Fitting a minibinder to a Nocardia HEAT repeat protein

The site on this HEAT repeat domain-containing protein from Nocardia posed a mixed chemical problem. Its helices exposed aromatic rings among many acidic side chains, so a binder had to cover greasy surfaces without stranding the charges beside them. All structures and outcomes here were computed, and none was tested by experiment.

The target sequence was MERNRIREGLNSREWEVRCTAARALGTLLPDREALSDLTALLHDEDTAVQQESAESLSRHGGRAGLAIVLTELGRRAEDSDADYIAYRLRDLQIFEQVPIPCTAREMKAELTVEARAGLDQLEDLFDVDFTA

The starting binder, a helical protein of 94 residues, was MSEEELEILKEVYSDMSDLMLEEFEYYRENGDTDPEEAFERLKEKIEELIEEYEDQVNEEGREIIEKMGNNFLHHFLHTMDSGDHYIYYLLRRR

Predicted starting complex, target first:
Amino acid sequence: MERNRIREGLNSREWEVRCTAARALGTLLPDREALSDLTALLHDEDTAVQQESAESLSRHGGRAGLAIVLTELGRRAEDSDADYIAYRLRDLQIFEQVPIPCTAREMKAELTVEARAGLDQLEDLFDVDFTA
Amino acid sequence: MSEEELEILKEVYSDMSDLMLEEFEYYRENGDTDPEEAFERLKEKIEELIEEYEDQVNEEGREIIEKMGNNFLHHFLHTMDSGDHYIYYLLRRR
């Protein structure tokens, strides 16, 4: 995938095109520019794009990707739109066996205050089932 | 919690997710659906689902399942009120 084509997609007015770009960026990870672009997409105006970026980061970004998503959740603790990201992470765990609880547990001591707040939000929302 | 109980909880999550997605699909196809009516339909189905599973788990498991149902209902209602492309995204993933 040409990086220039992905960049054009990121600037599209169409949410579907931006989602496709977010997915394509995921396939480039751990590339630092892709990581940066996905981080910015967590702030996209459309929650579908935000969710796709969170998936790419969680699925392909390892510890760094998950920390970024958790930080976003923690920063938006009073924003009900953040629940779209939380439920996407849960679906990845349940239906696609992405090891989100395991990864979060392994890095818990390294999390910033905001990322830890994001993890607390997930544990509160999904209870013992998430942390098991 | 036992591995068996965790698998039951995952099954309940999957079933509740399916119920929510089915209600989203119905709401989308029947443009006259009142959000409150859609919420009440989902609530009734979730309550029936909880009754179906309540004898398969202990008291802790029942509390978790009931909380799970309330969380899905809240998520559903918020999604209907917020109105961007999240619904379309979810339906495409089925």
């Amino acid at each position: 995938m040409e990086r220039n084509r992905i960049r054009e997609g990121l600037n599209s007015r169409e949410w579907e095109v931006r989602c496709t770009a977010a997915r394509a960026l995921g396939t480039l990870l751990p590339d630092r520019e892709a990581l940066s672009d996905l981080t910015a997409l967590l702030h996209d105006e459309d929650t579908a794009v935000q969710q796709e970026s969170a998936e790419s980061l969680s699925r392909h970004g390892g510890r760094a990707g998950l920390a970024i998503v958790l930080t976003e959740l923690g920063r938006r603790a009073e924003d009900s739109d953040a629940d779209y990201i939380a439920y996407r992470l849960r679906d990845l765990q349940i239906f696609e066996q992405v090891p989100i609880p395991c990864t979060a547990r392994e890095m818990k001591a390294e999390l910033t205050v905001e990322a830890r707040a994001g993890l607390d939000q997930l544990e509160d929302l999904f209870d013992v089932d998430f942390t098991a | 919690m036992s591995e068996e109980e965790l698998e039951i909880l995952k099954e309940v999550y999957s079933d509740m997710s399916d119920l929510m997605l089915e209600e989203f699909e119905y709401y989308r196809e029947n443009g006259d659906t009142d959000p409150e009516e859609a919420f009440e339909r989902l609530k009734e189905k979730i309550e029936e689902l909880i009754e179906e599973y309540e004898d398969q788990v202990n008291e802790e498991g029942r509390e978790i399942i009931e909380k799970m149902g309330n969380n899905f209902l809240h998520h559903f209602l918020h999604t209907m009120d917020s109105g961007d492309h999240y619904i379309y995204y979810l339906l495409r993933r089925r």

A script chose the replacements, and each variant was built on and compared with the working design, the best so far. Replaced residues always belong to the binder, and the residues they touch to the target.

The first variant had asparagine in place of both Tyr13 and His75, and phenylalanine in place of His78. Tyr13 had lain against Tyr87, Arg90, Ile94 and Phe95 and hydrogen-bonded to Asp91, while the histidines had flanked Tyr84. With these replacements, the binder was predicted to underperform the starting design badly. No reliable pose emerged, so blame could not be assigned.

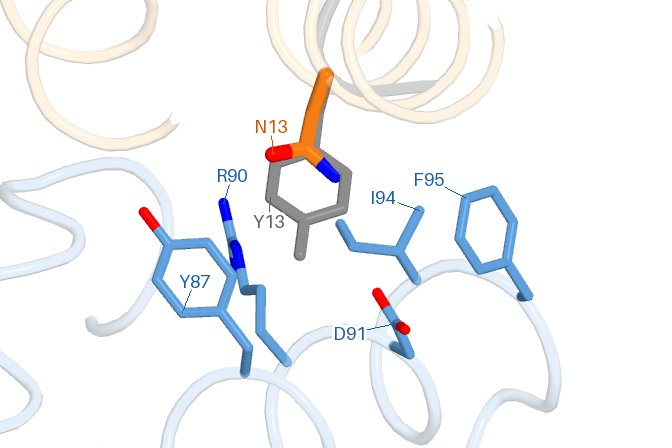
Asparagine in place of Tyr13, overlaid on the earlier pose near Asp91 and Phe95, with the old side chain gray, the new one orange and target residues blue. In every panel, a dashed line is a polar contact in that particular model; the description keeps to bonds found in a majority of the models.

Next came leucine alone in place of Tyr13, the ring beside Asp91 and Phe95. This greatly weakened predicted binding. Leucine touched only Ile94, and the binder shifted. Hydrophobicity alone apparently could not substitute for tyrosine's reach and hydroxyl.

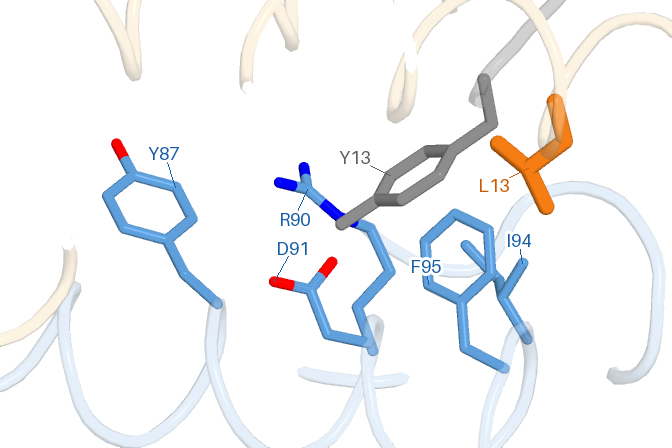
Leucine in place of Tyr13, with the target's Asp91, Ile94 and Phe95.

Another variant combined alanine in place of Leu6, glutamate in place of Tyr13, serine in place of Asn71 and methionine in place of Leu90. Besides Tyr13's contacts, Leu6 had touched Ala132, Asn71 had hydrogen-bonded to Tyr87 and Leu125, and Leu90 had grazed Gln51. When these were modeled, the complex was severely destabilized and had no dependable pose. Glutamate near the target's Asp91 may have been repelled, but was not tested alone.

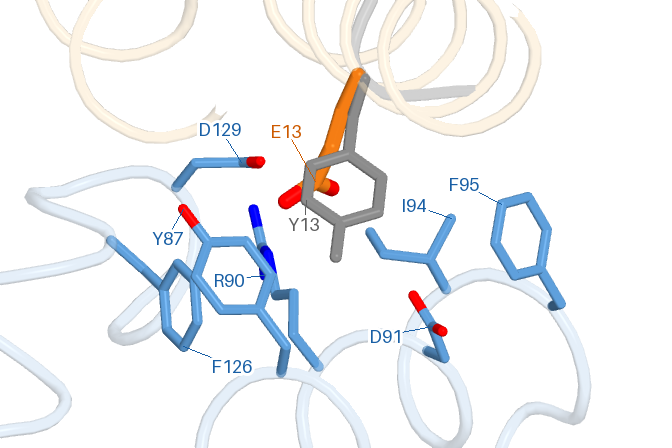
Glutamate in place of Tyr13, overlaid on the earlier pose near the target's Arg90 and Asp91.

Then came tyrosine in place of Ser17, valine in place of Asn71, and glutamine in place of both His75 and His78. Ser17 had lacked a steady partner, Asn71 had met Tyr87 and Leu125, and both histidines had touched Tyr84. With these in place, the binder outperformed its parent in the prediction and became the working design. Tyr17 lay against Asp91 and Phe95, Val71 against Leu125 and Gln75 against Tyr87, while Gln78 hydrogen-bonded to Asp83, Tyr87 and the Ser80 backbone. Added ring packing and a versatile amide plausibly helped, though credit belonged to the group.

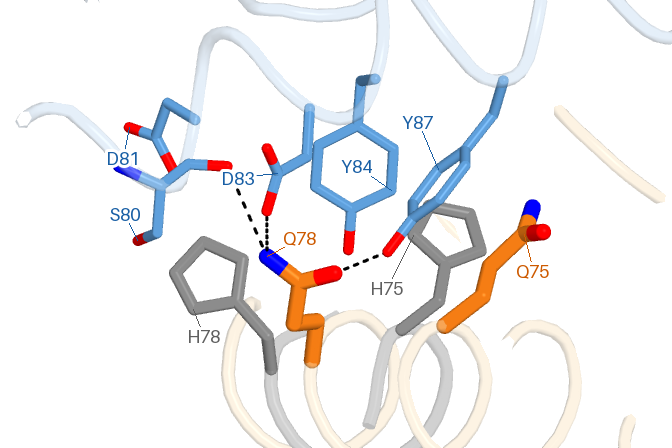
Glutamine in place of His78 and His75, with the target's Ser80, Asp83, Tyr84 and Tyr87.

Asparagine was then tried alone in place of Tyr13, which still touched Arg90, Asp91, Ile94 and Phe95. It sharply weakened computed binding. Asparagine reached only Ile94, and the binder's Leu9 and Lys10 lost their packing on the target's Phe130, suggesting that the tyrosine had steadied this helix.

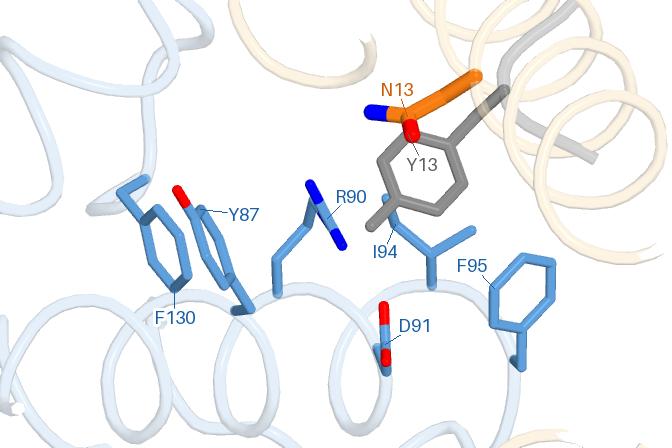
Asparagine in place of Tyr13, with the target's Asp91, Ile94 and Phe130.

The next variant had asparagine in place of both Lys10 and Ser82, and lysine in place of Gln75. The old residues had respectively held Phe130, brushed Tyr84 and rested on Tyr87. When this set was modeled, the complex was strongly destabilized. Lys75 formed a salt bridge with Asp91 and Asn82 hydrogen-bonded to Tyr84, but the hold on Phe130 disappeared, as did the bond from the binder's Gln78 to Asp83. Those losses may have outweighed the gains.

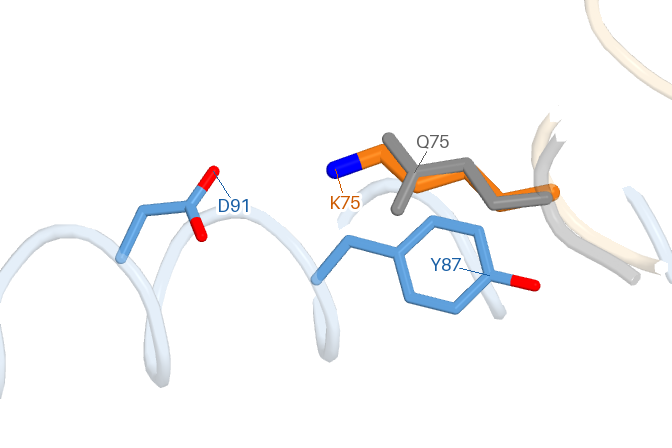
Lysine in place of Gln75, with the target's Tyr87 and Asp91.

Methionine in place of Lys10, valine in place of Tyr13 and arginine in place of Tyr89 followed. Lys10 had held Phe130, Tyr13 the patch around Asp91, and Tyr89 had touched Ala48, Gln51 and Glu52. With these changes, the binder was predicted to fall far short of the working design. No pose was trustworthy, perhaps because both ends of the interface were disturbed.

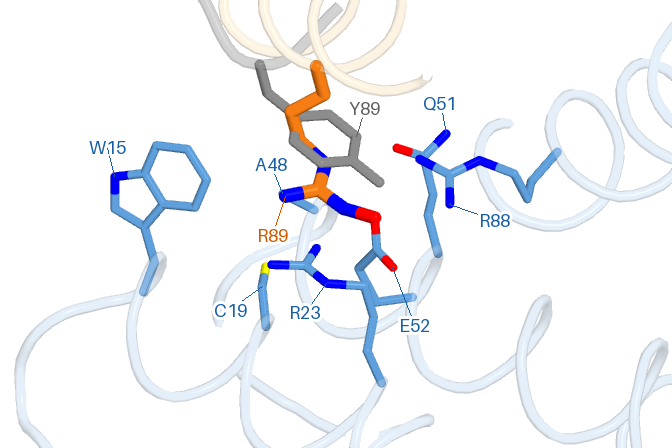
Arginine in place of Tyr89, with the target's Ala48, Gln51 and Glu52.

Glutamine went in place of His85, which had touched Trp15 and hydrogen-bonded to Asp46. This left predicted binding essentially unchanged and was not kept. Glutamine hydrogen-bonded to both partners, its amide apparently doing much the same job as the imidazole.

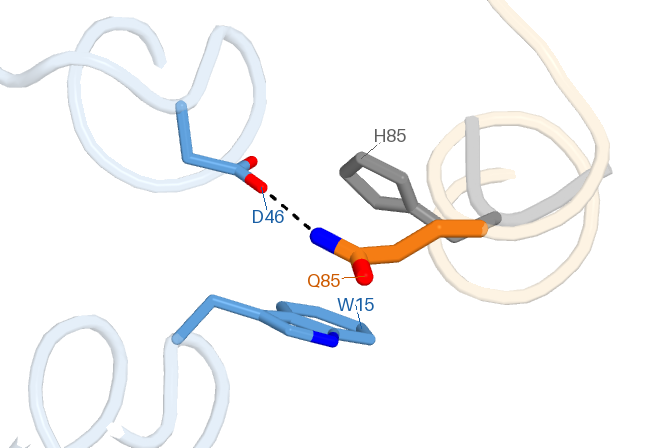
Glutamine in place of His85, with the target's Trp15 and Asp46.

Phenylalanine was tried in place of Ser14, a neighbor of Phe95. When it was modeled, the complex was destabilized. The ring touched both Ile94 and Phe95, so the contacts did not explain the decline.

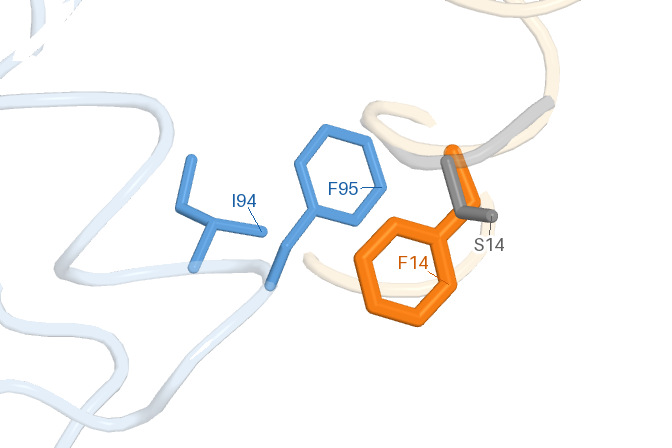
Phenylalanine in place of Ser14, with the target's Ile94 and Phe95.

Lysine was tried in place of Ser82, which had only brushed Tyr84. With lysine there, the binder was predicted to outperform the working design, and succeeded it. Lys82 lay along Tyr84, hydrogen-bonded to Thr47 and formed a salt bridge with Asp81. A long carbon chain with a positive tip probably suited this pairing of ring and acid.

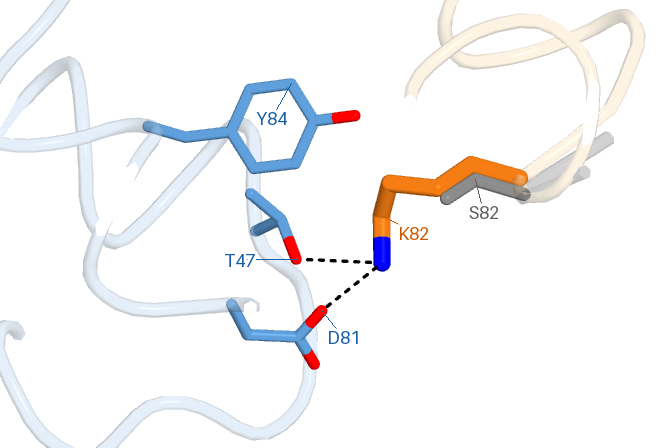
Lysine in place of Ser82, with the target's Thr47, Asp81 and Tyr84.

The next combination was glutamine in place of Tyr13, leucine in place of Tyr86, and methionine in place of both Gln75 and Tyr89. Tyr13 had hydrogen-bonded to Asp91, Tyr86 to Gln51 and Tyr89 to Glu52, while Gln75 had touched Tyr87. Together they greatly weakened predicted binding. The pose shifted, and although Gln13 still bonded to Asp91, Leu86 retained only Tyr84 and Met89 lost the bond to Glu52. Removing the rings and their hydroxyls was a likely cause.

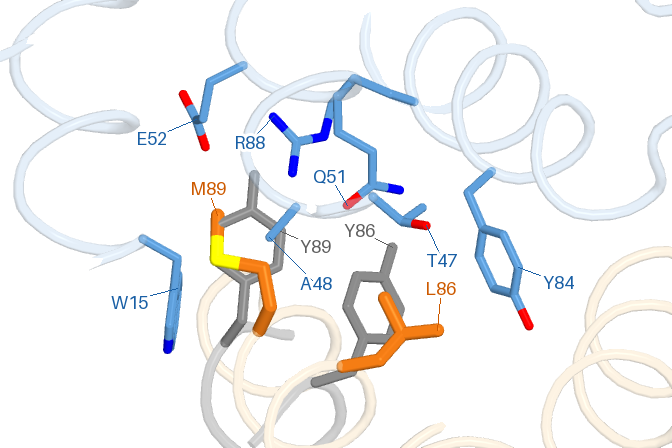
Methionine in place of Tyr89 and leucine in place of Tyr86, with the target's Gln51, Glu52 and Tyr84.

Tryptophan went in place of Leu9, which had rested on Phe130. When it was modeled, the complex was largely unaffected, and Leu9 stayed. The indole also reached Val128, so there seemed to be room for bulk but little reward.

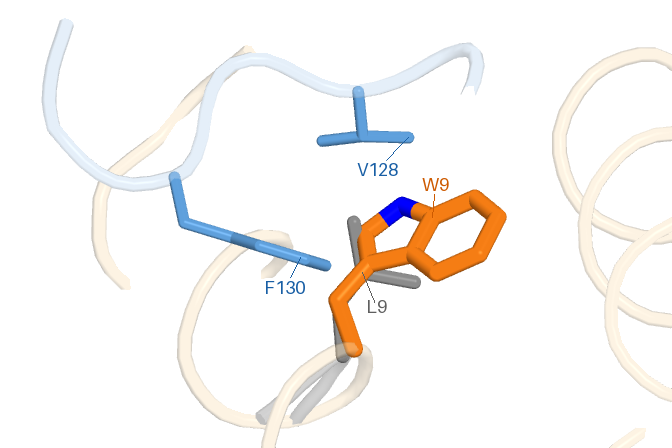
Tryptophan in place of Leu9, with the target's Val128 and Phe130.

Another variant had lysine in place of both His74 and Gly83, and asparagine in place of Asp84. His74 had grazed Asp83 and Tyr87, and the others had no steady partners. With these in place, the binder was predicted to underperform the working design. Lys74 formed a salt bridge with Asp83, but the binder's Lys82 and Tyr86 lost their packing on Thr47. Replacing the flexible loop glycine or its neighbor may have disturbed them.

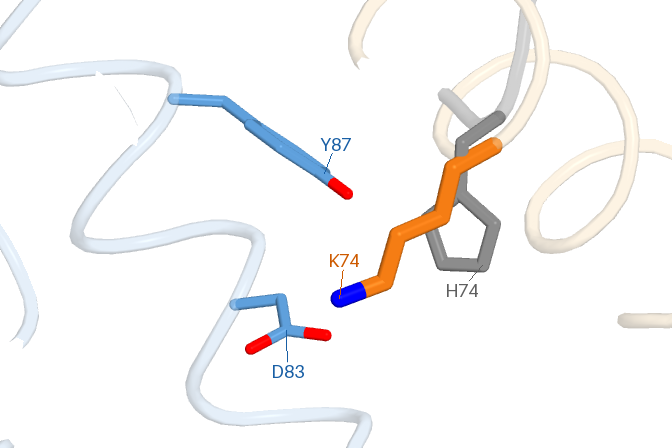
Lysine in place of His74, with the target's Asp83 and Tyr87.

Lysine was then tried alone in place of His74, at the fringe of Asp83 and Tyr87. It left computed binding about the same and was not adopted. The salt bridge to Asp83 formed again, pointing to the other replacements as the source of the preceding loss.

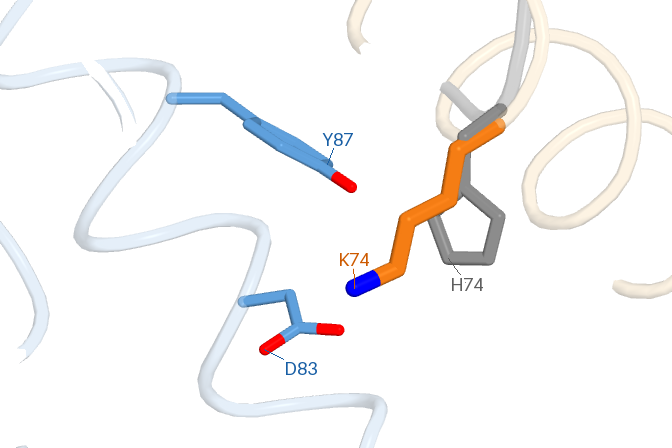
Lysine alone in place of His74, with the target's Asp83 and Tyr87.

Next came isoleucine in place of Val71, leucine in place of Gln75 and tyrosine in place of Gln78. Val71 had touched Leu125 and Phe126, Gln75 had touched Tyr87, and Gln78 had hydrogen-bonded to Ser80, Asp83, Tyr84 and Tyr87. When these were modeled, the complex was heavily destabilized. The new side chains all packed against the target, but Tyr78 hydrogen-bonded only to Asp81. Losing glutamine's polar network plausibly contributed.

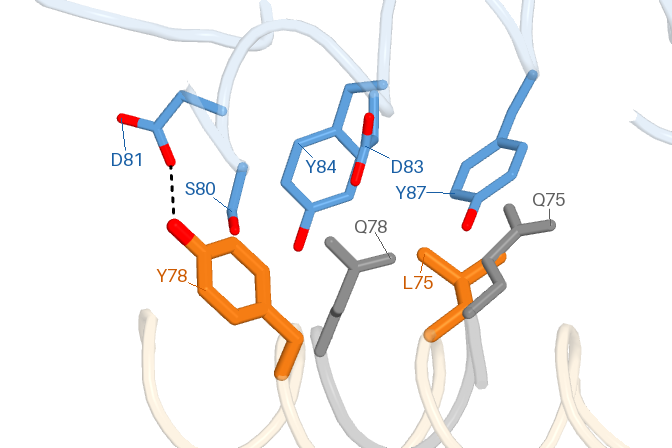
Tyrosine in place of Gln78 and leucine in place of Gln75, with the target's Asp81, Asp83, Tyr84 and Tyr87.

A further variant combined lysine in place of both Leu6 and His74 with glutamine in place of His85. Leu6 had grazed Asp129 and Phe130, His74 had grazed Asp83 and Tyr87, and His85 had contacted Trp15 and Asp46. With these in place, the binder outperformed the working design in the prediction, and all were kept. Lys74 paired with Asp83 and Gln85 hydrogen-bonded to Trp15 and Asp46, while Lys6 remained peripheral. The replacements at 74 and 85 had each been neutral alone, so small gains may have accumulated, or Lys6 helped in a way its contacts did not reveal.

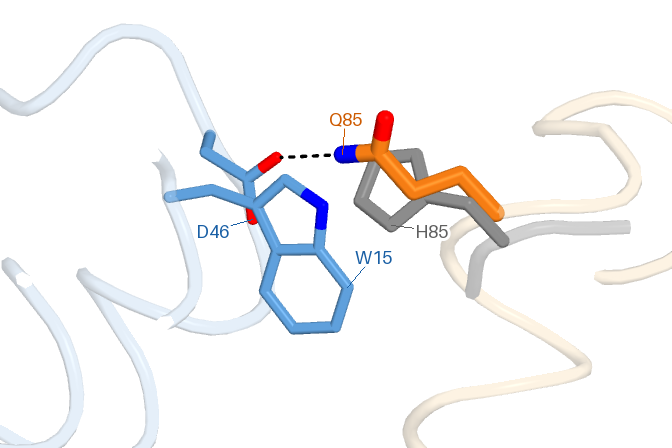
Glutamine in place of His85, with the target's Trp15 and Asp46.

That variant was the best overall, with a confidently modeled interface and predicted binding far better than at the start. Its sequence was MSEEEKEILKEVYSDMYDLMLEEFEYYRENGDTDPEEAFERLKEKIEELIEEYEDQVNEEGREIIEKMGNVFLKQFLQTMDKGDQYIYYLLRRR

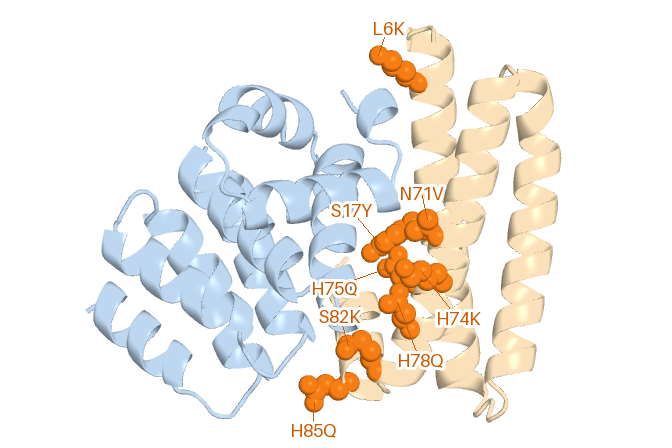
The final complex, with the target pale blue, the binder pale orange and side chains that differ from the start as orange spheres.

The predictions favored a binder that paired packing with polar bonds. At one end, Tyr13 covered the target's Ile94 and Phe95 while bonding to Asp91, supported by Tyr17 on Phe95 and by Leu9 and Lys10 on Phe130. In the middle, they favored lysine at binder position 82 for the target's Asp81 and Tyr84 and, as a group, valine at 71 and glutamines at 75 and 78. At the other end, the binder's Tyr86 and Tyr89 offered rings and hydroxyls to Gln51 and Glu52, though neither was tested alone, and position 85 accepted histidine or glutamine. The predictions argued against smaller side chains at 13, phenylalanine at 14, a greasier set at 71, 75 and 78, and changing the binder's Gly83 and Asp84 together.